Biochemist: An arginine sits between a leucine and an alanine on a loop of our target, a META domain-containing protein from Brevibacterium. The binder is an antibody Fv, numbered sequentially along each chain.

Target: MADPTPQVQGRWNAQDPANAFLSFGDLVPEGESRPFTNPGEGQLSGSDGCNGVGGSYRPDGDTATIRRGPSTLRACPGVDTWLRGAAKVRVDGDTLHVFNSRDEEIGTLTRAHDA

Starting design: VH: EVQLVESGGGLVQPGGSLRLSCAASGFTFSDFYMNWVRQAPGKGLEWVGEILDEPTNYTTHYAESVKGRFTISRDDSKNSLYLQMNSLKTEDTAVYYCARTPLWVEGEDNEDLRKDPWGQGTTVTVSS VL: DIVMTQTPLSLSVTPGQPASISCKSSQSVLNDDGYSLLNWVLQKPGQSPQRLIYEASNRDSGVPDRFSGSGSGTDFTLKISRVEAEDVGVYYCMQTYWLYTFGQGTKLEIK

Here is the predicted structure of the unmutated complex.
Amino acid sequence: MADPTPQVQGRWNAQDPANAFLSFGDLVPEGESRPFTNPGEGQLSGSDGCNGVGGSYRPDGDTATIRRGPSTLRACPGVDTWLRGAAKVRVDGDTLHVFNSRDEEIGTLTRAHDA
Amino acid sequence: EVQLVESGGGLVQPGGSLRLSCAASGFTFSDFYMNWVRQAPGKGLEWVGEILDEPTNYTTHYAESVKGRFTISRDDSKNSLYLQMNSLKTEDTAVYYCARTPLWVEGEDNEDLRKDPWGQGTTVTVSS
Amino acid sequence: DIVMTQTPLSLSVTPGQPASISCKSSQSVLNDDGYSLLNWVLQKPGQSPQRLIYEASNRDSGVPDRFSGSGSGTDFTLKISRVEAEDVGVYYCMQTYWLYTFGQGTKLEIK
């Protein structure tokens, strides 16, 4: 049977910077293999407003853990790139709570509804 | 193999316009930021500008020397990068290269992502 | 803009002898993750530029180990322990911290 759709799946946007986001894709089905994404994980794309914040994610109920993938390393003066610290998320309706690797909440994102 | 091939160079009069193209192959073009770099005869390398990716709504940045006159665009469905040059000046005479911004992966050595490919260049001559 | 200043601008070296090129940036190119975003690029005669060193000190694949980069923040050095005839060309430092800027280039010749 196909795995259930993760609660985190879809696009979540930051208010500031306005171009920051996370997007959680479909899970890789059991028995399949993808570059950079293991079975039981999904593809994560995103940006902190400056550099990519992408890779893969592993869902667990209303949460997910993030494993970072390819990005650029540039600086963007004046941009608050808080989302670069994202390591774990938790869904609460249309709000996604974002936590760093020390399990501290660092911000929230809002579910995109028109994708 | 990763390849970038520039085209569209030629002879143009001051005040004229010219559009350069860069055809990409051997990698997922839409994942990468792209750059134009030029080199005037007998001179060093000069960055012209960049275009980011679809998630940034294709944000561009330009060197001050070309701002307002040059426009960078891309078509991810055609794996192509473009440089529209307007109001050309003699100091725009150069070989124009396209270049891909390398990607970094923490804890992983992915040679293809961190490669720094450059095209062979296309020559623009701005002369009366 | 971040200004990159190279010295010397020209260098003539007897084969087998060392060479050293300095690059200074007008502001730090060290990012929040601790990487100095400084590359060394070689343009051999008649060829397109090719990167030798990324992140100040990492050699690209296929670059001989006689090339080494060092430095952090604002002061960077490229060293060639034993110059060979194939090393001739123009060496540029370039920063990728904010936008891109290149040093003026250092022309390496064999005497």

Structural biologist: However believable, the structures and binding effects here are computed, not measured.

Biochemist: Take heavy leucine 103 to tyrosine, heavy leucine 113 to tyrosine, light tyrosine 35 to asparagine and light leucine 99 to isoleucine, across CDR-H3, L1 and L3. Gain, loss or wash?

Structural biologist: The start has no reliable placement, so its contacts are unknown. This is a predicted loss. The variant also lacks a settled pose, so contacts cannot explain why. The start remains the working design.

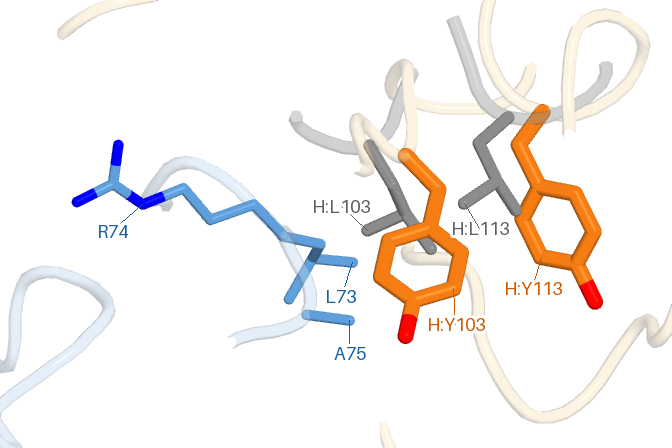
Heavy leucines 103 and 113 to tyrosine near target Leu73, Arg74 and Ala75, with the old binder overlaid on the new pose, old side chains gray, new ones orange and target residues blue. Here and below, any dashes link polar atoms that lie close in one sampled model; the text goes by what most predictions agree on, which may be fewer bonds.

Biochemist: Predict the effect of heavy tyrosine 33 to isoleucine, heavy glutamate 54 to lysine, heavy tryptophan 104 to arginine and light tyrosine 100 to asparagine.

Structural biologist: These span the heavy CDRs and CDR-L3, again without known partners. Complex formation is predicted to be about the same. The pose stays uncertain, and we keep the start.

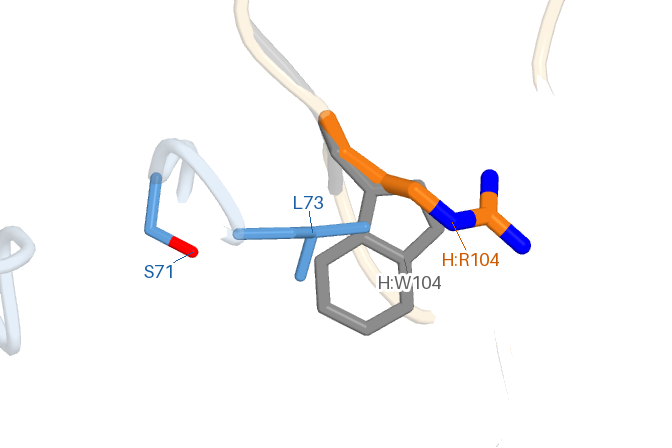
Heavy tryptophan 104 to arginine, with target Ser71 and Leu73.

Biochemist: How do heavy tyrosine 33 to tryptophan, heavy glutamate 106 to proline and light tryptophan 98 to isoleucine compare with the working design?

Structural biologist: Together they probably outperform it, and they carry forward. A credible pose emerges. Heavy Trp33 in CDR-H1 lies against target Thr72 and Arg74, heavy Pro106 in CDR-H3 grazes target Arg68 and Gly69, and light Ile98 in CDR-L3 meets target Pro77. A broad indole may suit arginine's flat face, and proline may steady its loop, but no edit earns individual credit.

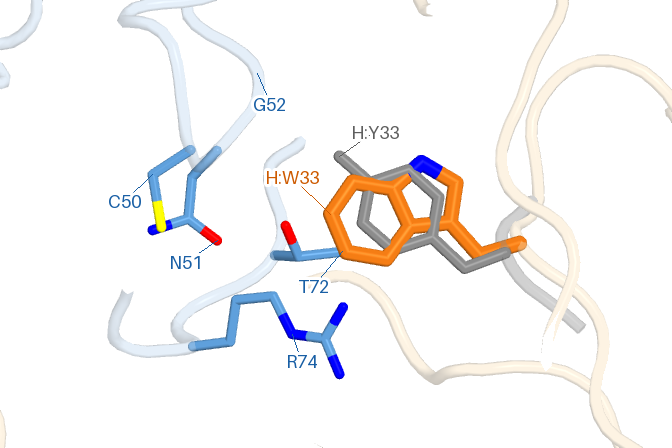
Heavy tyrosine 33 to tryptophan, with target Cys50, Thr72 and Arg74.

Biochemist: If we change heavy tryptophan 33 to isoleucine, heavy tryptophan 104 to arginine, light asparagine 31 to aspartate and light tyrosine 97 to phenylalanine, do we lose affinity?

Structural biologist: Besides those heavy Trp33 contacts, heavy Trp104 rests on target Leu73 and pairs backbones with Ser71. Light Asn31 and Tyr97 hydrogen-bond to the target backbone at Leu73 and Ala75, respectively. Yes, predicted affinity falls. The pose becomes unreliable, perhaps because two large packing surfaces disappear.

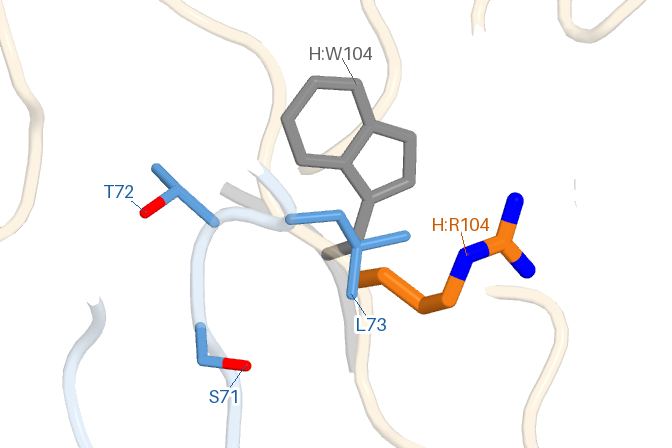
Heavy tryptophan 104 to arginine, with target Ser71, Thr72 and Leu73.

Biochemist: What does heavy threonine 101 to glycine do to affinity?

Structural biologist: This CDR-H3 threonine only brushes target Thr72. The edit sharply reduces predicted affinity and leaves no dependable pose. That faint contact hardly explains the drop; glycine may loosen the loop.

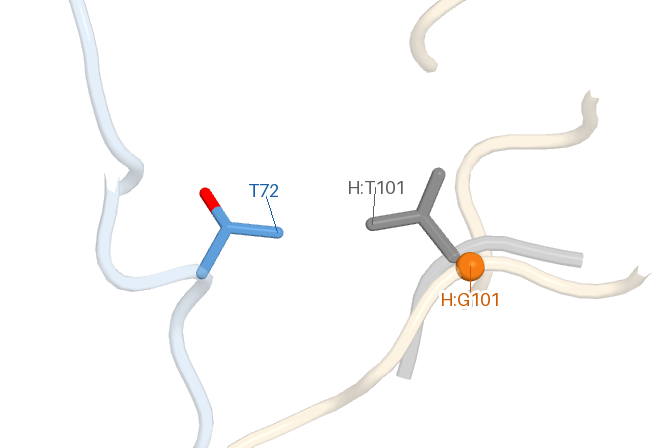
Heavy threonine 101 to glycine, with target Thr72.

Biochemist: Is heavy threonine 56 to asparagine bad news for binding?

Structural biologist: This CDR-H2 threonine has no consistent target partner. It is good news: predicted binding rises, and we keep the edit. Heavy Asn56 just reaches target Ser47 on a strand, while heavy Leu113 settles against target Phe36. The longer amide may suit the serine's hydroxyl.

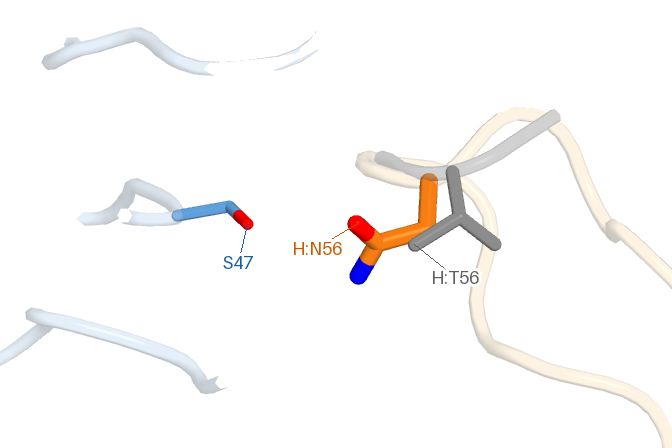
Heavy threonine 56 to asparagine, with target Ser47.

Biochemist: A quick check on heavy leucine 52 to glycine: gain, loss or wash?

Structural biologist: The leucine, also in CDR-H2, skims target Arg74. This is a predicted gain and joins the working design. Glycine makes no lasting contact, but heavy Asn56 now hydrogen-bonds to target Ser47, while light Asn31 loses its bond to target Leu73. Removing bulk may let CDR-H2 sit better.

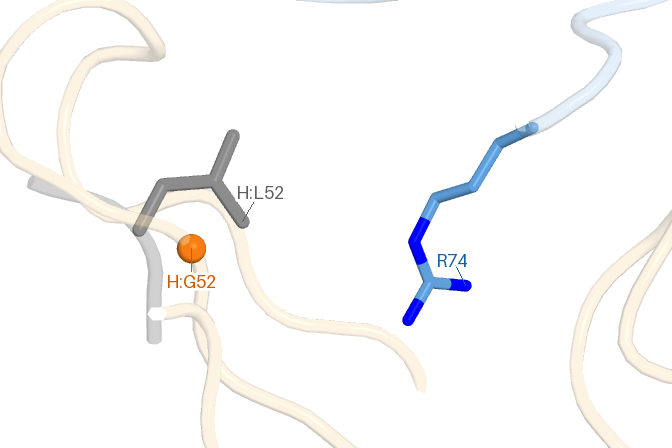
Heavy leucine 52 to glycine, with target Arg74.

Biochemist: Predict the outcome of heavy proline 55 to tyrosine, heavy leucine 103 to serine, heavy glutamate 108 to tryptophan and light asparagine 31 to methionine.

Structural biologist: Heavy Pro55 rests on target Phe21, and heavy Leu103 covers target Pro70 through Thr72. Heavy Glu108 and light Asn31 graze target Phe36 and Leu73, respectively. Complex formation is predicted to be strongly disfavoured. The pose shifts, and the tyrosine and methionine find new contacts, but the serine makes only faint ones and the tryptophan none that persist. Heavy Asn56 loses target Ser47, and heavy Val105 loses target Phe36. The added contacts apparently cannot replace the old fit.

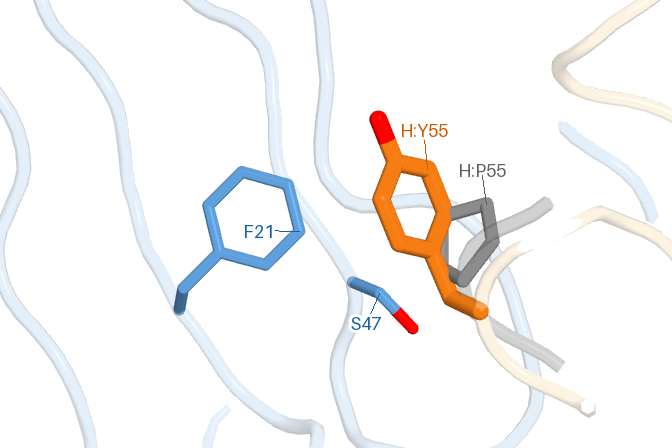
Heavy proline 55 to tyrosine near target Phe21 and Ser47, with the old binder overlaid on the new pose.

Biochemist: Evaluate heavy proline 106 to asparagine against the working design.

Structural biologist: The proline now sits against target Arg68. The variant probably underperforms. Asparagine holds no partner, and neighbouring heavy Val105 leaves target Phe36, suggesting that proline supplies both packing and loop shape.

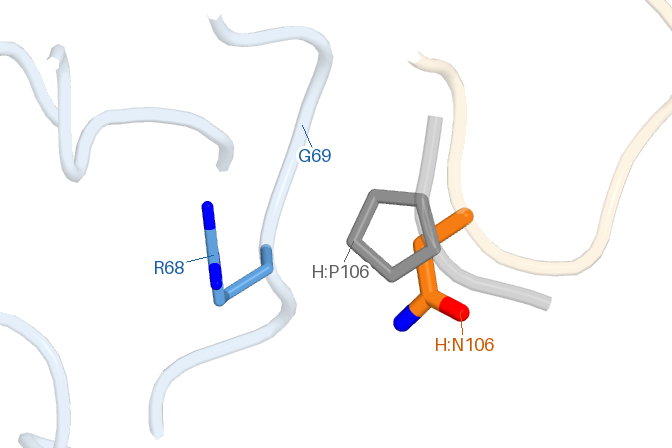
Heavy proline 106 to asparagine, with target Arg68 and Gly69.

Biochemist: In the heavy chain, change glutamate 50 to aspartate, asparagine 57 to serine, tryptophan 104 to tyrosine and aspartate 116 to alanine. Do we lose affinity?

Structural biologist: Heavy Glu50 forms a salt bridge with target Arg74, and heavy Trp104 holds target Ser71 and Leu73; the other two lack regular partners. No, predicted affinity rises, and all four carry forward. Tyrosine preserves the backbone bond and leucine packing, while the shorter aspartate loses the bridge. With no new contacts, the gain remains unexplained.

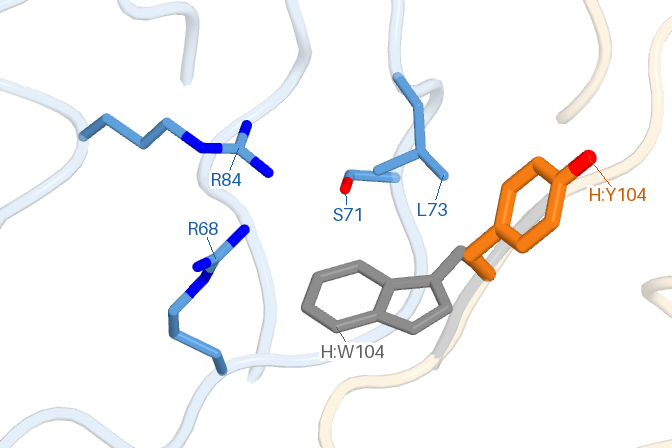
Heavy tryptophan 104 to tyrosine, with target Arg68, Ser71, Leu73 and Arg84.

Biochemist: What does heavy tryptophan 33 to glutamate do to affinity?

Structural biologist: The indole still covers target Thr72 and Arg74. Replacing it reduces predicted affinity. Glutamate contacts that threonine and forms a salt bridge with the arginine, but heavy Pro106 loses target Arg68. Broad packing seems more valuable here than a charge pair, which must pay to shed water.

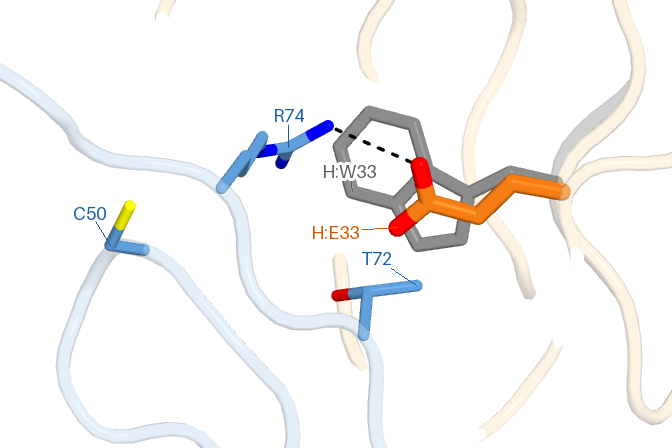
Heavy tryptophan 33 to glutamate, with target Cys50, Thr72 and Arg74.

Biochemist: Frankly, is combining heavy asparagine 56 to aspartate, heavy proline 102 to leucine and heavy asparagine 110 to glutamate bad news?

Structural biologist: Heavy Asn56 bonds to target Ser47, while heavy Pro102 and Asn110 brush target Thr72 and Phe36, respectively. Yes, predicted binding suffers badly. No trustworthy pose remains. Added negative charge or a looser CDR-H3 could be responsible.

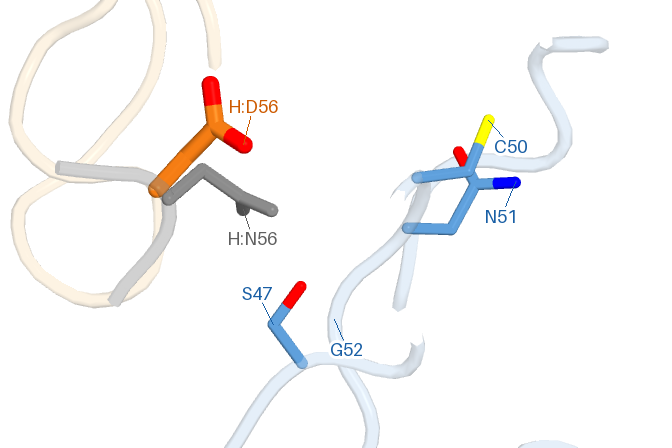
Heavy asparagine 56 to aspartate, with target Ser47, Cys50, Asn51 and Gly52.

Biochemist: Consider heavy tryptophan 33 to isoleucine, heavy proline 106 to glutamate, light serine 36 to aspartate and light isoleucine 98 to tryptophan. Gain, loss or wash?

Structural biologist: The heavy pair contacts target Thr72, Arg74 and Arg68. Light Ile98 meets target Pro77, and light Ser36 has no stable partner. This is a large predicted loss. Light Trp98 spreads across target Ala75 through Pro77, and light Asn31 regains its bond, but heavy Ile33 scarcely reaches its partners and heavy Glu106 disengages. The heavy-chain losses plausibly dominate.

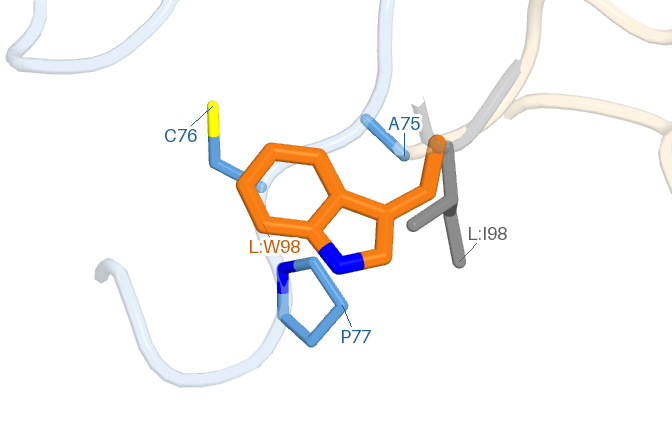
Light isoleucine 98 to tryptophan, with target Ala75, Cys76 and Pro77.

Biochemist: Predict the result of heavy tryptophan 33 to isoleucine, heavy tyrosine 104 to arginine, heavy proline 106 to glutamate and light isoleucine 98 to tryptophan.

Structural biologist: Heavy Tyr104 holds target Ser71 and Leu73; the others begin as just described. Complex formation is predicted to be strongly disfavoured. Arginine keeps the tyrosine's contacts, and heavy Asp50 gains a salt bridge to target Arg74. However, heavy positions 33, 106 and 113 lose target Thr72, Arg68 and Phe36, respectively. Again, a charge pair seems unable to offset lost packing.

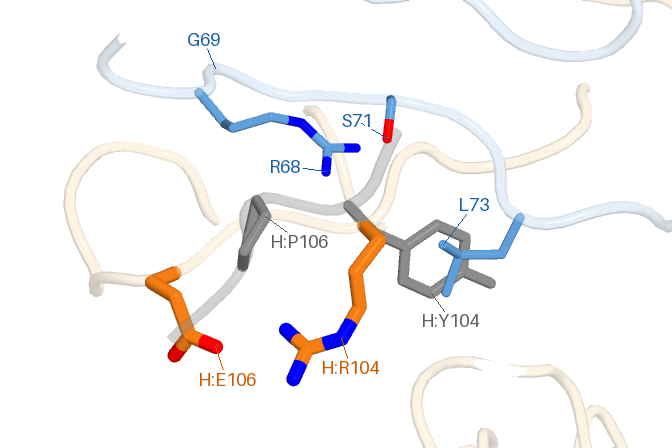
Heavy tyrosine 104 to arginine and proline 106 to glutamate, with target Arg68, Gly69, Ser71 and Leu73.

Biochemist: Which design comes out best?

Structural biologist: The variant that introduces heavy Tyr104. It also carries heavy Trp33, Asp50, Gly52, Asn56, Ser57, Pro106 and Ala116, plus light Ile98. It has a confidently modelled interface and is predicted to bind far better than the start.

Sequence: VH: EVQLVESGGGLVQPGGSLRLSCAASGFTFSDFWMNWVRQAPGKGLEWVGDIGDEPNSYTTHYAESVKGRFTISRDDSKNSLYLQMNSLKTEDTAVYYCARTPLYVPGEDNEDLRKAPWGQGTTVTVSS VL: DIVMTQTPLSLSVTPGQPASISCKSSQSVLNDDGYSLLNWVLQKPGQSPQRLIYEASNRDSGVPDRFSGSGSGTDFTLKISRVEAEDVGVYYCMQTYILYTFGQGTKLEIK

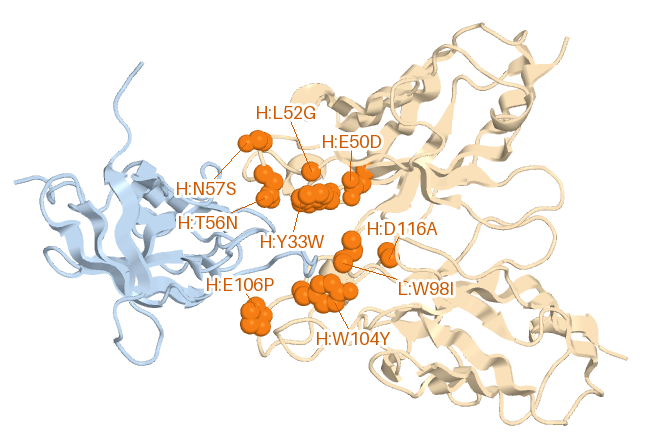
The final complex, with the target pale blue, the binder pale orange and side chains differing from the start as orange spheres.

Biochemist: What does this target want from a binder?

Structural biologist: The predictions favour packing along its loop from Arg68 to Pro77. In the heavy chain, that means tryptophan at 33 for target Thr72 and Arg74, proline at 106 for target Arg68, and an aromatic at 104 that covers target Leu73 while pairing backbones with Ser71. Aliphatic side chains at heavy 103, 105 and 113 cover target Pro70 and Phe36. CDR-H2 favours glycine at 52, proline at 55 against target Phe21, and an amide at 56 for target Ser47.

In the modelled light chain, Tyr35 and Leu37 flank target Leu73, Tyr97 pairs backbones with target Ala75, Ile98 meets target Pro77, and Asp33 forms a salt bridge with target Arg84.

The predictions discourage loosening CDR-H3 at heavy 101 or 106, or sacrificing aromatic packing for a salt bridge to target Arg74.